Scientist: The target is a DUF1902 domain-containing protein from Oxalobacteraceae: MNVSDIELRAWTQIALTSHITPRVRSISIDTDMPSNNMLFRVYSDGALHESALEALNCAVTEIQAGLGCNVKEEYIDLPEPEPMSYLRLVVYARCEDAWVNRDA

The starting binder is a nanobody, numbered sequentially rather than by an antibody scheme: ELQLVESGGGLVQAGGSLTVSCAASGRTISTYVLGWSRQAPGKERELVAVILDSGQTFYADTVKGRFTISRDNAKNTLYLQMNSLKPEDTAMYYCAARELQGRFFDYWGQGTQVTVSG

The two are predicted to dock like this:
Amino acid sequence: MNVSDIELRAWTQIALTSHITPRVRSISIDTDMPSNNMLFRVYSDGALHESALEALNCAVTEIQAGLGCNVKEEYIDLPEPEPMSYLRLVVYARCEDAWVNRDA
Amino acid sequence: ELQLVESGGGLVQAGGSLTVSCAASGRTISTYVLGWSRQAPGKERELVAVILDSGQTFYADTVKGRFTISRDNAKNTLYLQMNSLKPEDTAMYYCAARELQGRFFDYWGQGTQVTVSG
């Protein structure tokens, strides 16, 4: 895939608009894979329900069409506050620290 | 410092199989993205297989279905199983590593020669 990081971020973030549900902790991507593959890594706070997965599948379909690539998804159930291992480009991260400490 | 040493290369007949290994030292490989590249004489280096920290794998179309990358984090070792070898697979094979957030493979071994006779 011969696309700049700025374009990758723009395409993926536009496609993700309205498709991220509250249990999703982060989404990161990497395209430095053989054979025009993009890795799409999703961390979640508990297993994602079917409707949440379907929303992300819609975004993935848009990304594949827009970039002309194959998206290989990873869904990793890793509850807060476990540290996440992001891929090279983070395209979504929910705010975890700021809301947790507001009453302390 | 992460250091990588390949082994297991050699001469093999077309249609045969061979496993090459990469021993890592200095750091554990568990958080690295690992890969195998090859370079045939007069050709550019080609990334043929990648394995993520998660265990997920990717292959170049030229080797898909024939090559299998794997890792053993307990032994700090990366493997490439090569089946149905063709003369076109003749190359110097290098193992490589990058940090998960890194853009480039910055850690390389010295290579092991694989020669496939027709």
């Amino acid at each position: 895939m011969n696309v700049s990081d700025i374009e990758l971020r723009a395409w993926t973030q536009i496609a993700l608009t309205s498709h991220i549900t509250p249990r999703v902790r982060s989404i990161s991507i990497d395209t430095d894979m053989p054979s025009n593959n993009m890795l799409f890594r999703v961390y979640s706070d508990g297993a994602l329900h079917e409707s949440a997965l379907e929303a992300l599948n819609c975004a993935v379909t848009e990304i594949q069409a827009g970039l002309g690539c194959n998206v290989k998804e990873e869904y990793i159930d890793l509850p807060e506050p476990e540290p996440m291992s992001y891929l090279r480009l983070v395209v979504y991260a929910r705010c975890e620290d700021a809301w947790v400490n507001r009453d302390a | 410092e992460l250091q990588l040493v390949e082994s297991g290369g050699g001469l093999v007949q077309a249609g045969g199989s061979l496993t090459v290994s990469c021993a890592a030292s200095g750091r554990t490989i568990s958080t690295y993205v690992l890969g195998w590249s090859r370079q045939a004489p007069g050709k550019e280096r080609e990334l043929v297989a990648v394995i993520l920290d998660s265990g997920q794998t990717f292959y170049a179309d030229t080797v898909k279905g024939r090559f299998t990358i794997s890792r053993d984090n307990a032994k700090n070792t990366l493997y490439l199983q090569m089946n149905s070898l063709k003369p076109e697979d003749t190359a110097m094979y290098y193992c490589a590593a990058r940090e998960l957030q890194g853009r480039f493979f910055d850690y390389w071994g010295q290579g092991t020669q694989v020669t496939v006779s027709g």

Where does it sit?

Colleague: On several strands and their adjoining loops. Its CDR2 covers the target's hydrophobic M33, P34 and L39 and reaches the charged R41, K72 and E74. Its CDR3 meets target D30 and the stretch from S85 to R88. All structures and outcomes here come from computation, not from an assay.

Scientist: Binder F58 rests against target M33, P34, N37, L39 and K72. Is F58H harmful or helpful?

Colleague: Harmful, the prediction says. The mutant has no reliable pose, but histidine is smaller and more polar, so it probably covers that largely hydrophobic patch less well.

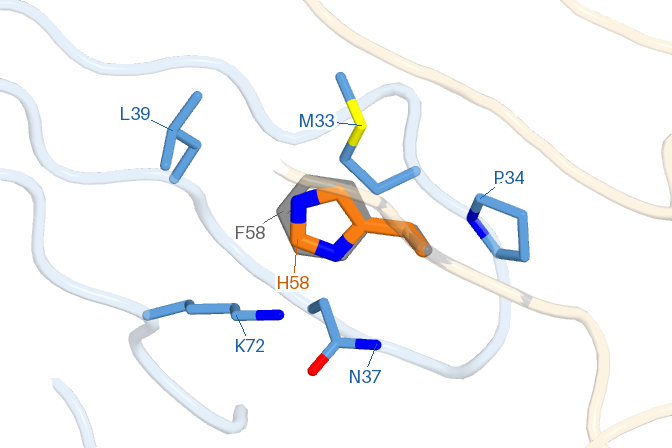
F58H overlaid on the starting pose by target M33, P34, N37, L39 and K72, with the old side chain gray, the new orange and target residues blue. The close-ups each come from a single predicted structure, whose polar contacts are dashed; the description keeps to bonds found in a majority of the models.

Scientist: Binder L100 lies against target S85, Y86 and L87. I only have budget for mutants expected to improve binding. Does L100F qualify?

Colleague: It doesn't; predicted binding goes down. The new contacts are uncertain, though a rigid ring may fit poorly where leucine sits.

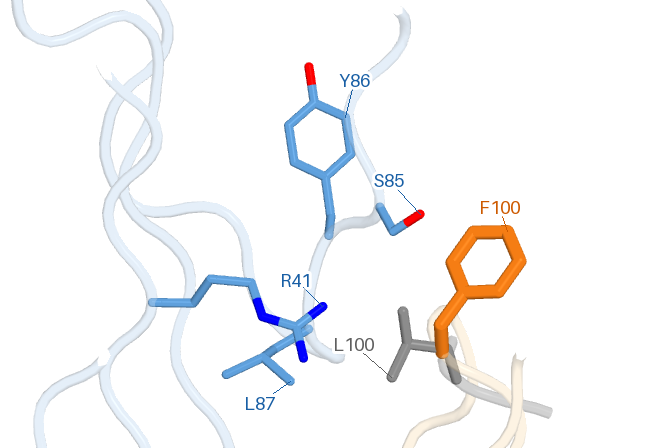
L100F with target R41, S85, Y86 and L87.

Scientist: Binder G102 grazes target R88, while binder R103 forms a salt bridge with target D5 and lies against R88. Is G102N+R103Q better, worse or the same?

Colleague: Far better, as modelled, and it becomes the current lead. N102 still only grazes target R88, and Q103 packs against it, giving up the salt bridge. Binder L100 gains a backbone-to-backbone hydrogen bond with R88, while binder Q101 loses its bond to target Y86. Relieving repulsion between the arginines is a plausible cause, but neither mutation is tested alone.

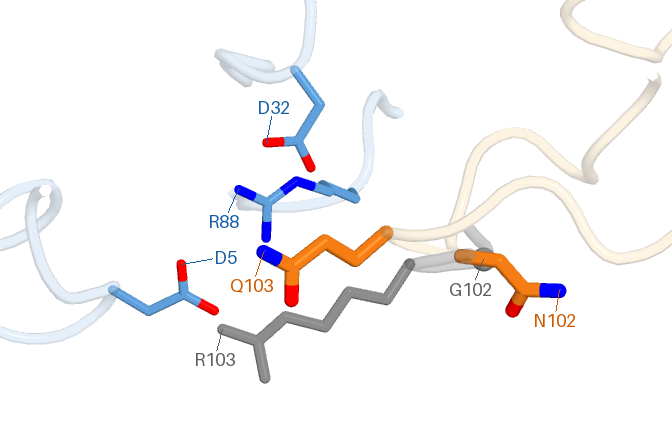
G102N+R103Q with target D5, D32 and R88.

Scientist: With binder Q103 now against target R88, should I prioritize Q103Y?

Colleague: No, deprioritize it; predicted binding falls sharply. No dependable pose emerges, so I can only suggest that the ring is too bulky here.

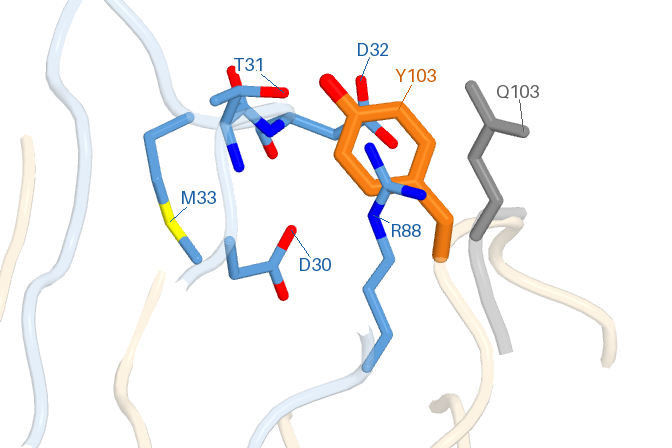
Q103Y overlaid on the lead's pose, with target D30, T31, D32, M33 and R88.

Scientist: Binder L100 touches target S85 and bonds to the backbone of R88. Comment on whether L100Q favours or disfavours binding.

Colleague: It strongly disfavours predicted binding, and its placement is unclear. Glutamine could make the same backbone bond, which suggests that leucine's shape or hydrophobicity matters too.

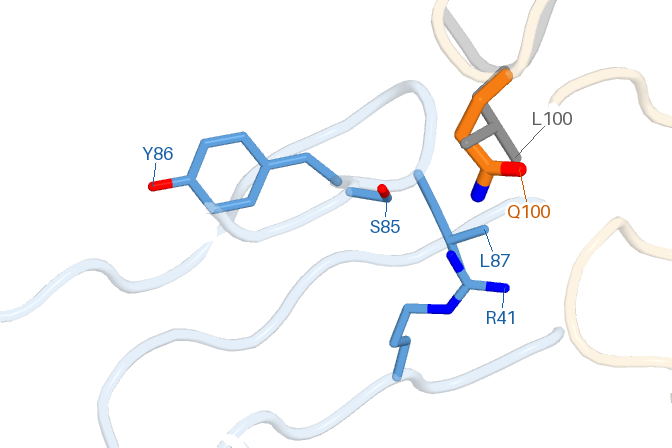
L100Q overlaid on the lead's pose, with target R41, S85, Y86 and L87.

Scientist: Binder L52 contacts target M33 and L39. Is the binder worse after L52T?

Colleague: No, it is predicted to bind better, and this is now the current lead. T52 keeps target L39 but lets go of M33. Elsewhere, binder S54 gains a hydrogen bond to target R41, binder R98 gains one to the backbone of target D32, and binder Q103 settles against D32. The smaller side chain may let both loops seat more closely.

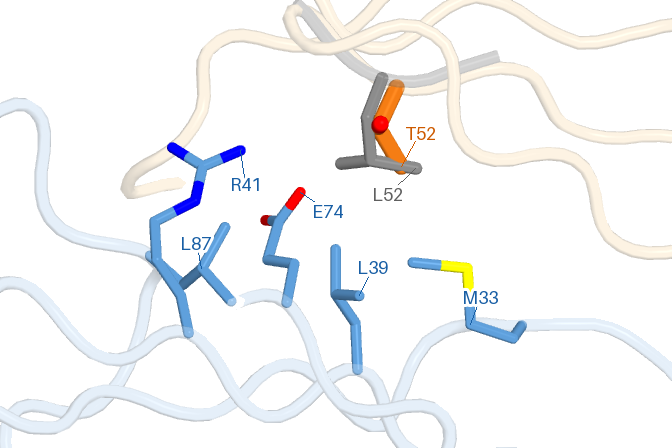
L52T with target M33, L39, R41, E74 and L87.

Scientist: Binder L100 has its backbone bond to target R88, which binder Q101 only brushes. Is L100P+Q101K harmful or helpful?

Colleague: Very harmful, going by the prediction. P100 keeps the bond, K101 skims target Y86, L87 and R88, and binder Q103 loses its packing against target D32. Proline may strain the loop, or lysine may be repelled by R88; their effects can't be separated.

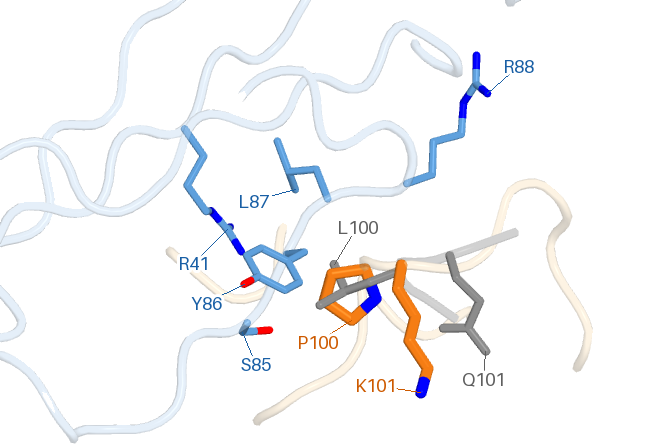
L100P+Q101K with target R41, S85, Y86, L87 and R88.

Scientist: Binder R98 forms a salt bridge with target D30 and bonds to the backbone of D32. Does R98I qualify for my budget?

Colleague: It doesn't; computed binding drops steeply. There is no trustworthy pose, but isoleucine's side chain can make neither interaction, which likely explains the loss.

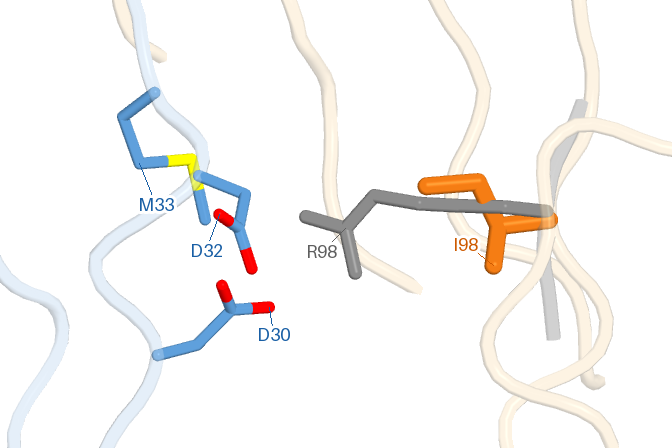
R98I overlaid on the lead's pose, with target D30, D32 and M33.

Scientist: Binder D53 pairs with target R41, and binder T57 hardly reaches target K72. Is D53Q+T57M better than the current lead, worse or the same?

Colleague: Far worse in the prediction, with the contacts unresolved. I suspect the loss of the salt bridge, since glutamine is neutral, but methionine may contribute.

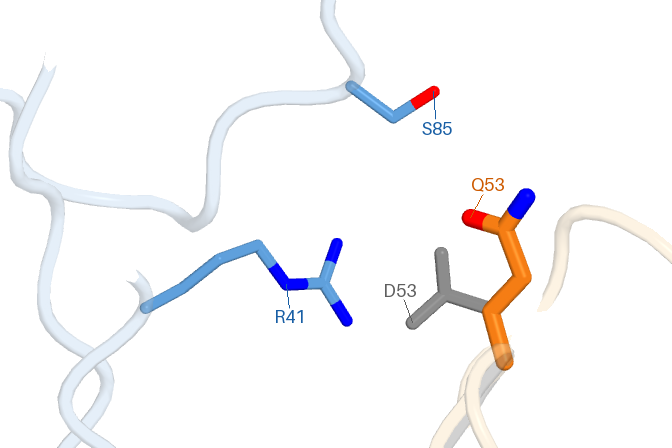
D53Q overlaid on the lead's pose, with target R41 and S85.

Scientist: Binder S54 hydrogen-bonds to target R41 and E74, and binder T57 has that faint contact with target K72. Should I prioritize S54D+T57A?

Colleague: No; expected binding falls a long way, and the pose is uncertain. Serine's hydroxyl can both donate and accept hydrogen bonds, whereas aspartate may repel target E74. A cost from T57A remains possible.

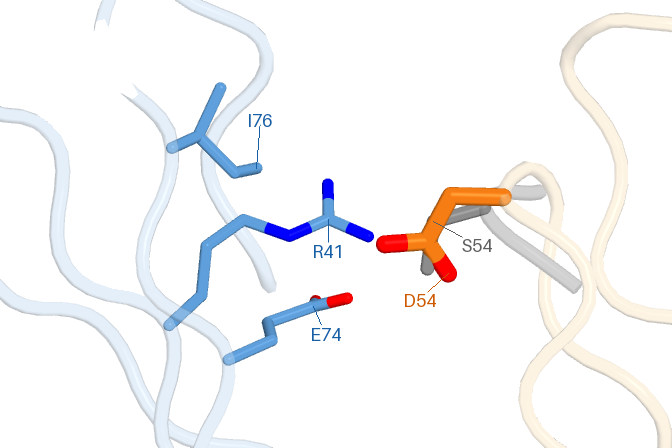
S54D overlaid on the lead's pose, with target R41, E74 and I76.

Scientist: Binder Q56 leans on target L39. Does Q56H favour or disfavour binding?

Colleague: It heavily disfavours modelled binding. Without a settled pose the contacts can't say why, though a ring may adapt less readily than a flexible amide.

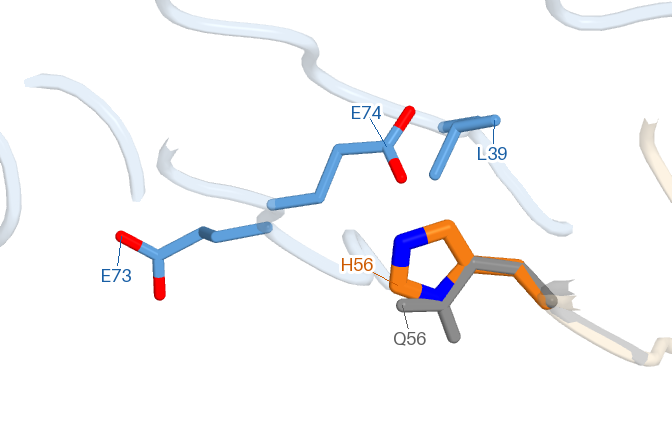
Q56H overlaid on the lead's pose, with target L39, E73 and E74.

Scientist: Binder F105 has no consistent contact with the target. Is the binder worse after F105Y?

Colleague: No, its predicted binding is better, making it the current lead. Y105 just brushes target D32, and binder Q101 regains its hydrogen bond to the backbone of target Y86. So light a touch explains little; the hydroxyl may act indirectly, by adjusting how CDR3 sits.

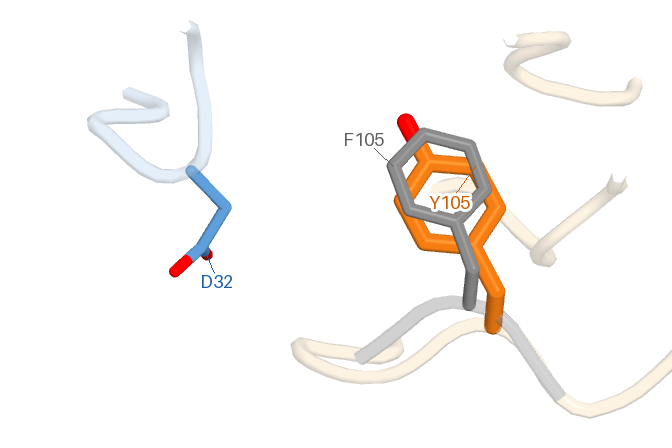
F105Y with target D32.

Scientist: In this lead, binder Q56 packs against target L39 and K72 and hydrogen-bonds to K72. Is Q56N harmful or helpful?

Colleague: Neither, apparently: predicted binding is about the same, so Q56 stays. N56 keeps both packing contacts and bonds to target E74 instead. One hydrogen bond seems to substitute for the other.

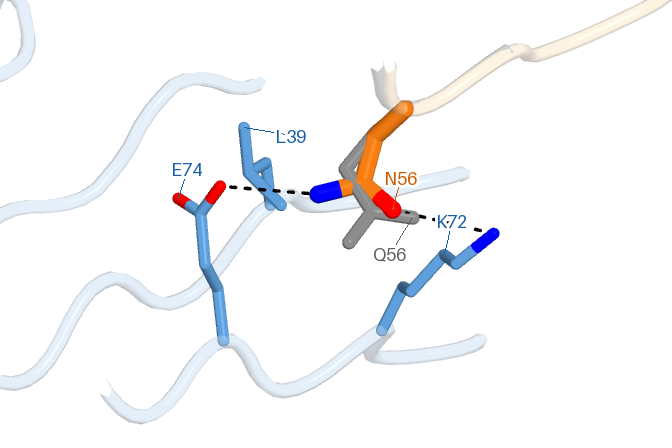
Q56N with target L39, K72 and E74.

Scientist: Binder N102 only skims target R88. Does N102D earn a place in my budget?

Colleague: It doesn't; computed binding is essentially flat, and N102 stays. D102 makes only glancing contact with target D32 and R88, probably too little for its charge to matter much.

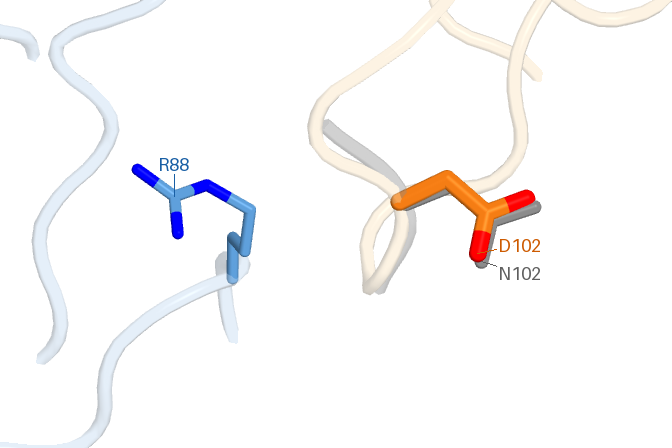
N102D with target R88.

Scientist: Back to binder D53 and its salt bridge with target R41. Is D53Y better, worse or the same?

Colleague: Far worse, as computed, with no convincing placement. Tyrosine removes the charge and adds bulk. Both mutants lacking this aspartate fare badly, which is consistent with the salt bridge being important.

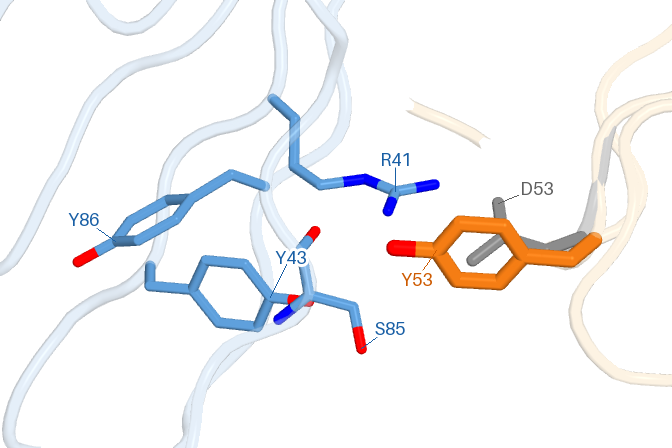
D53Y overlaid on the lead's pose, with target R41, Y43, S85 and Y86.

Scientist: Binder Q103 now touches target D32 and R88 and hydrogen-bonds to D32. Should I prioritize Q103P?

Colleague: No, deprioritize it; predicted binding falls. P103 still rests on target R88 but loses both interactions with D32, presumably because it lacks glutamine's reach and hydrogen-bond donors.

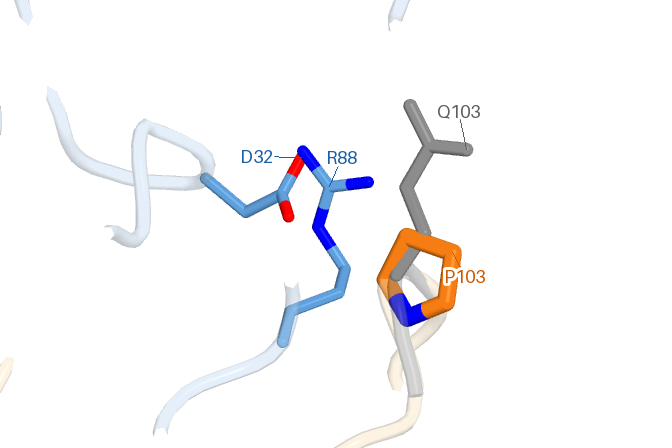
Q103P with target D32 and R88.

Scientist: Binder S54 still links target R41 and E74. Comment on whether S54R favours or disfavours binding.

Colleague: It is predicted to disfavour binding greatly, and the new contacts can't be read reliably. Arginine may crowd the spot and repel target R41. Taken with the aspartate mutant, this suggests that a small neutral residue best suits these opposite charges.

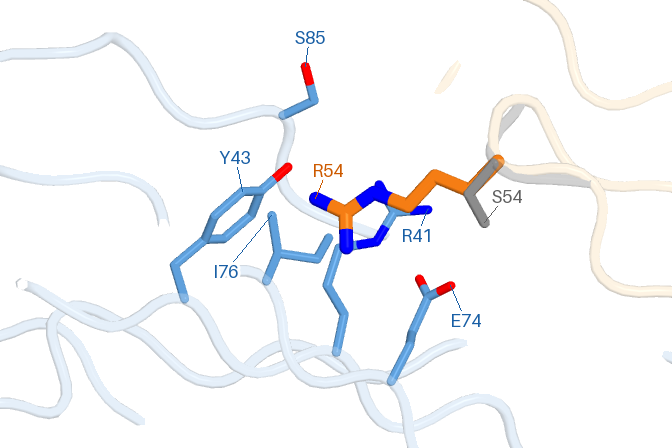
S54R overlaid on the lead's pose, with target R41, Y43, E74, I76 and S85.

Scientist: Binder F58 covers the patch around target M33, P34 and L39, and the backbone of binder Y59 bonds to target S35. Is the binder worse after F58R+Y59R?

Colleague: Yes, it is expected to bind far worse, and no clear pose results. Putting a charge on the hydrophobic patch is the likely problem, although Y59R may share the blame.

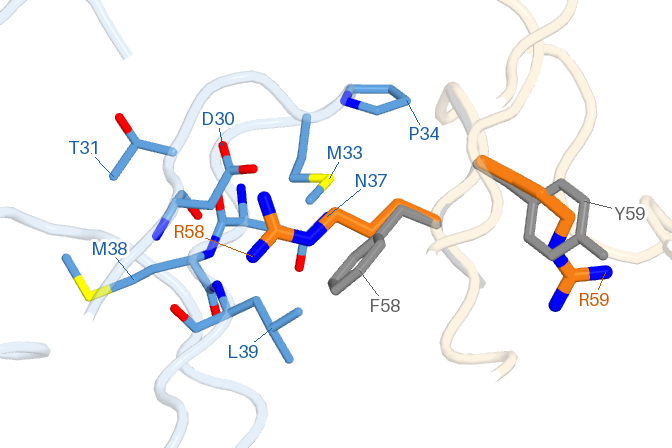
F58R+Y59R overlaid on the lead's pose, with target D30, T31, M33, P34, N37, M38 and L39.

Scientist: Besides that patch, binder F58 touches target N37 and K72. Is F58Y harmful or helpful?

Colleague: Very harmful, according to the prediction, although it adds only a hydroxyl. The geometry is uncertain, but that group may find neither room nor a partner. As with histidine, a more polar ring seems to suit this surface poorly.

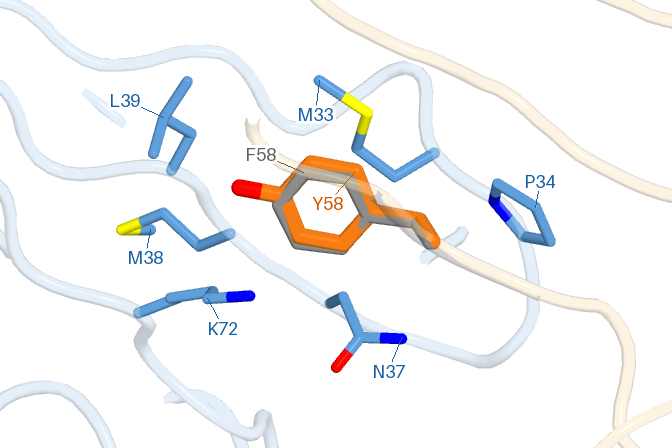
F58Y overlaid on the lead's pose, with target M33, P34, N37, M38, L39 and K72.

Scientist: Which design ranks best overall?

Colleague: The one carrying L52T+G102N+R103Q+F105Y. Its interface is modelled with confidence, and it is predicted to bind far better than the start. Its sequence is: ELQLVESGGGLVQAGGSLTVSCAASGRTISTYVLGWSRQAPGKERELVAVITDSGQTFYADTVKGRFTISRDNAKNTLYLQMNSLKPEDTAMYYCAARELQNQFYDYWGQGTQVTVSG

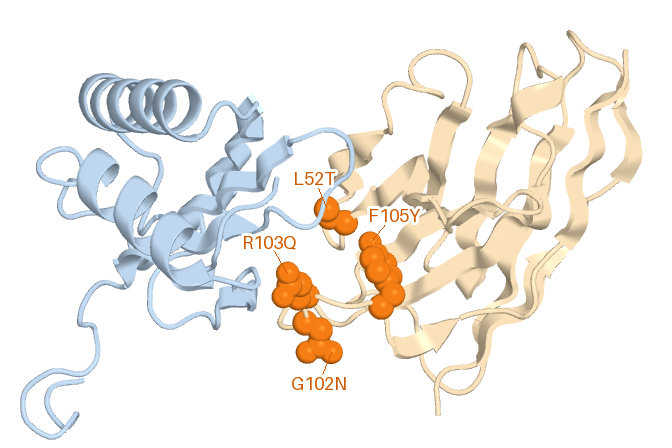
The whole final complex, with the target pale blue, the binder pale orange and side chains that differ from the start as orange spheres.

Scientist: So what does this target want from a binder?

Colleague: In CDR2, the predictions favour phenylalanine at 58 over target M33, P34 and L39, aspartate at 53 facing target R41, and a small hydroxyl at 54 linking target R41 and E74. Threonine beats leucine at 52, and either amide serves at 56. Binder L47 and V50 add packing, and binder Y59 and D61 bond to target S35, though none of these is tested alone.

In CDR3, they favour arginine at 98 for target D30, leucine at 100 beside target S85, glutamine at 103 between target D32 and R88, and tyrosine over phenylalanine at 105. Position 102 takes asparagine or aspartate about equally well.

They argue against added polarity at binder position 58, charge at 54, histidine at 56, phenylalanine or glutamine at 100, tyrosine or proline at 103, and giving up the salt bridges at 53 and 98. More tentatively, since the evidence comes from paired mutations, they favour keeping positive charge away from target R88.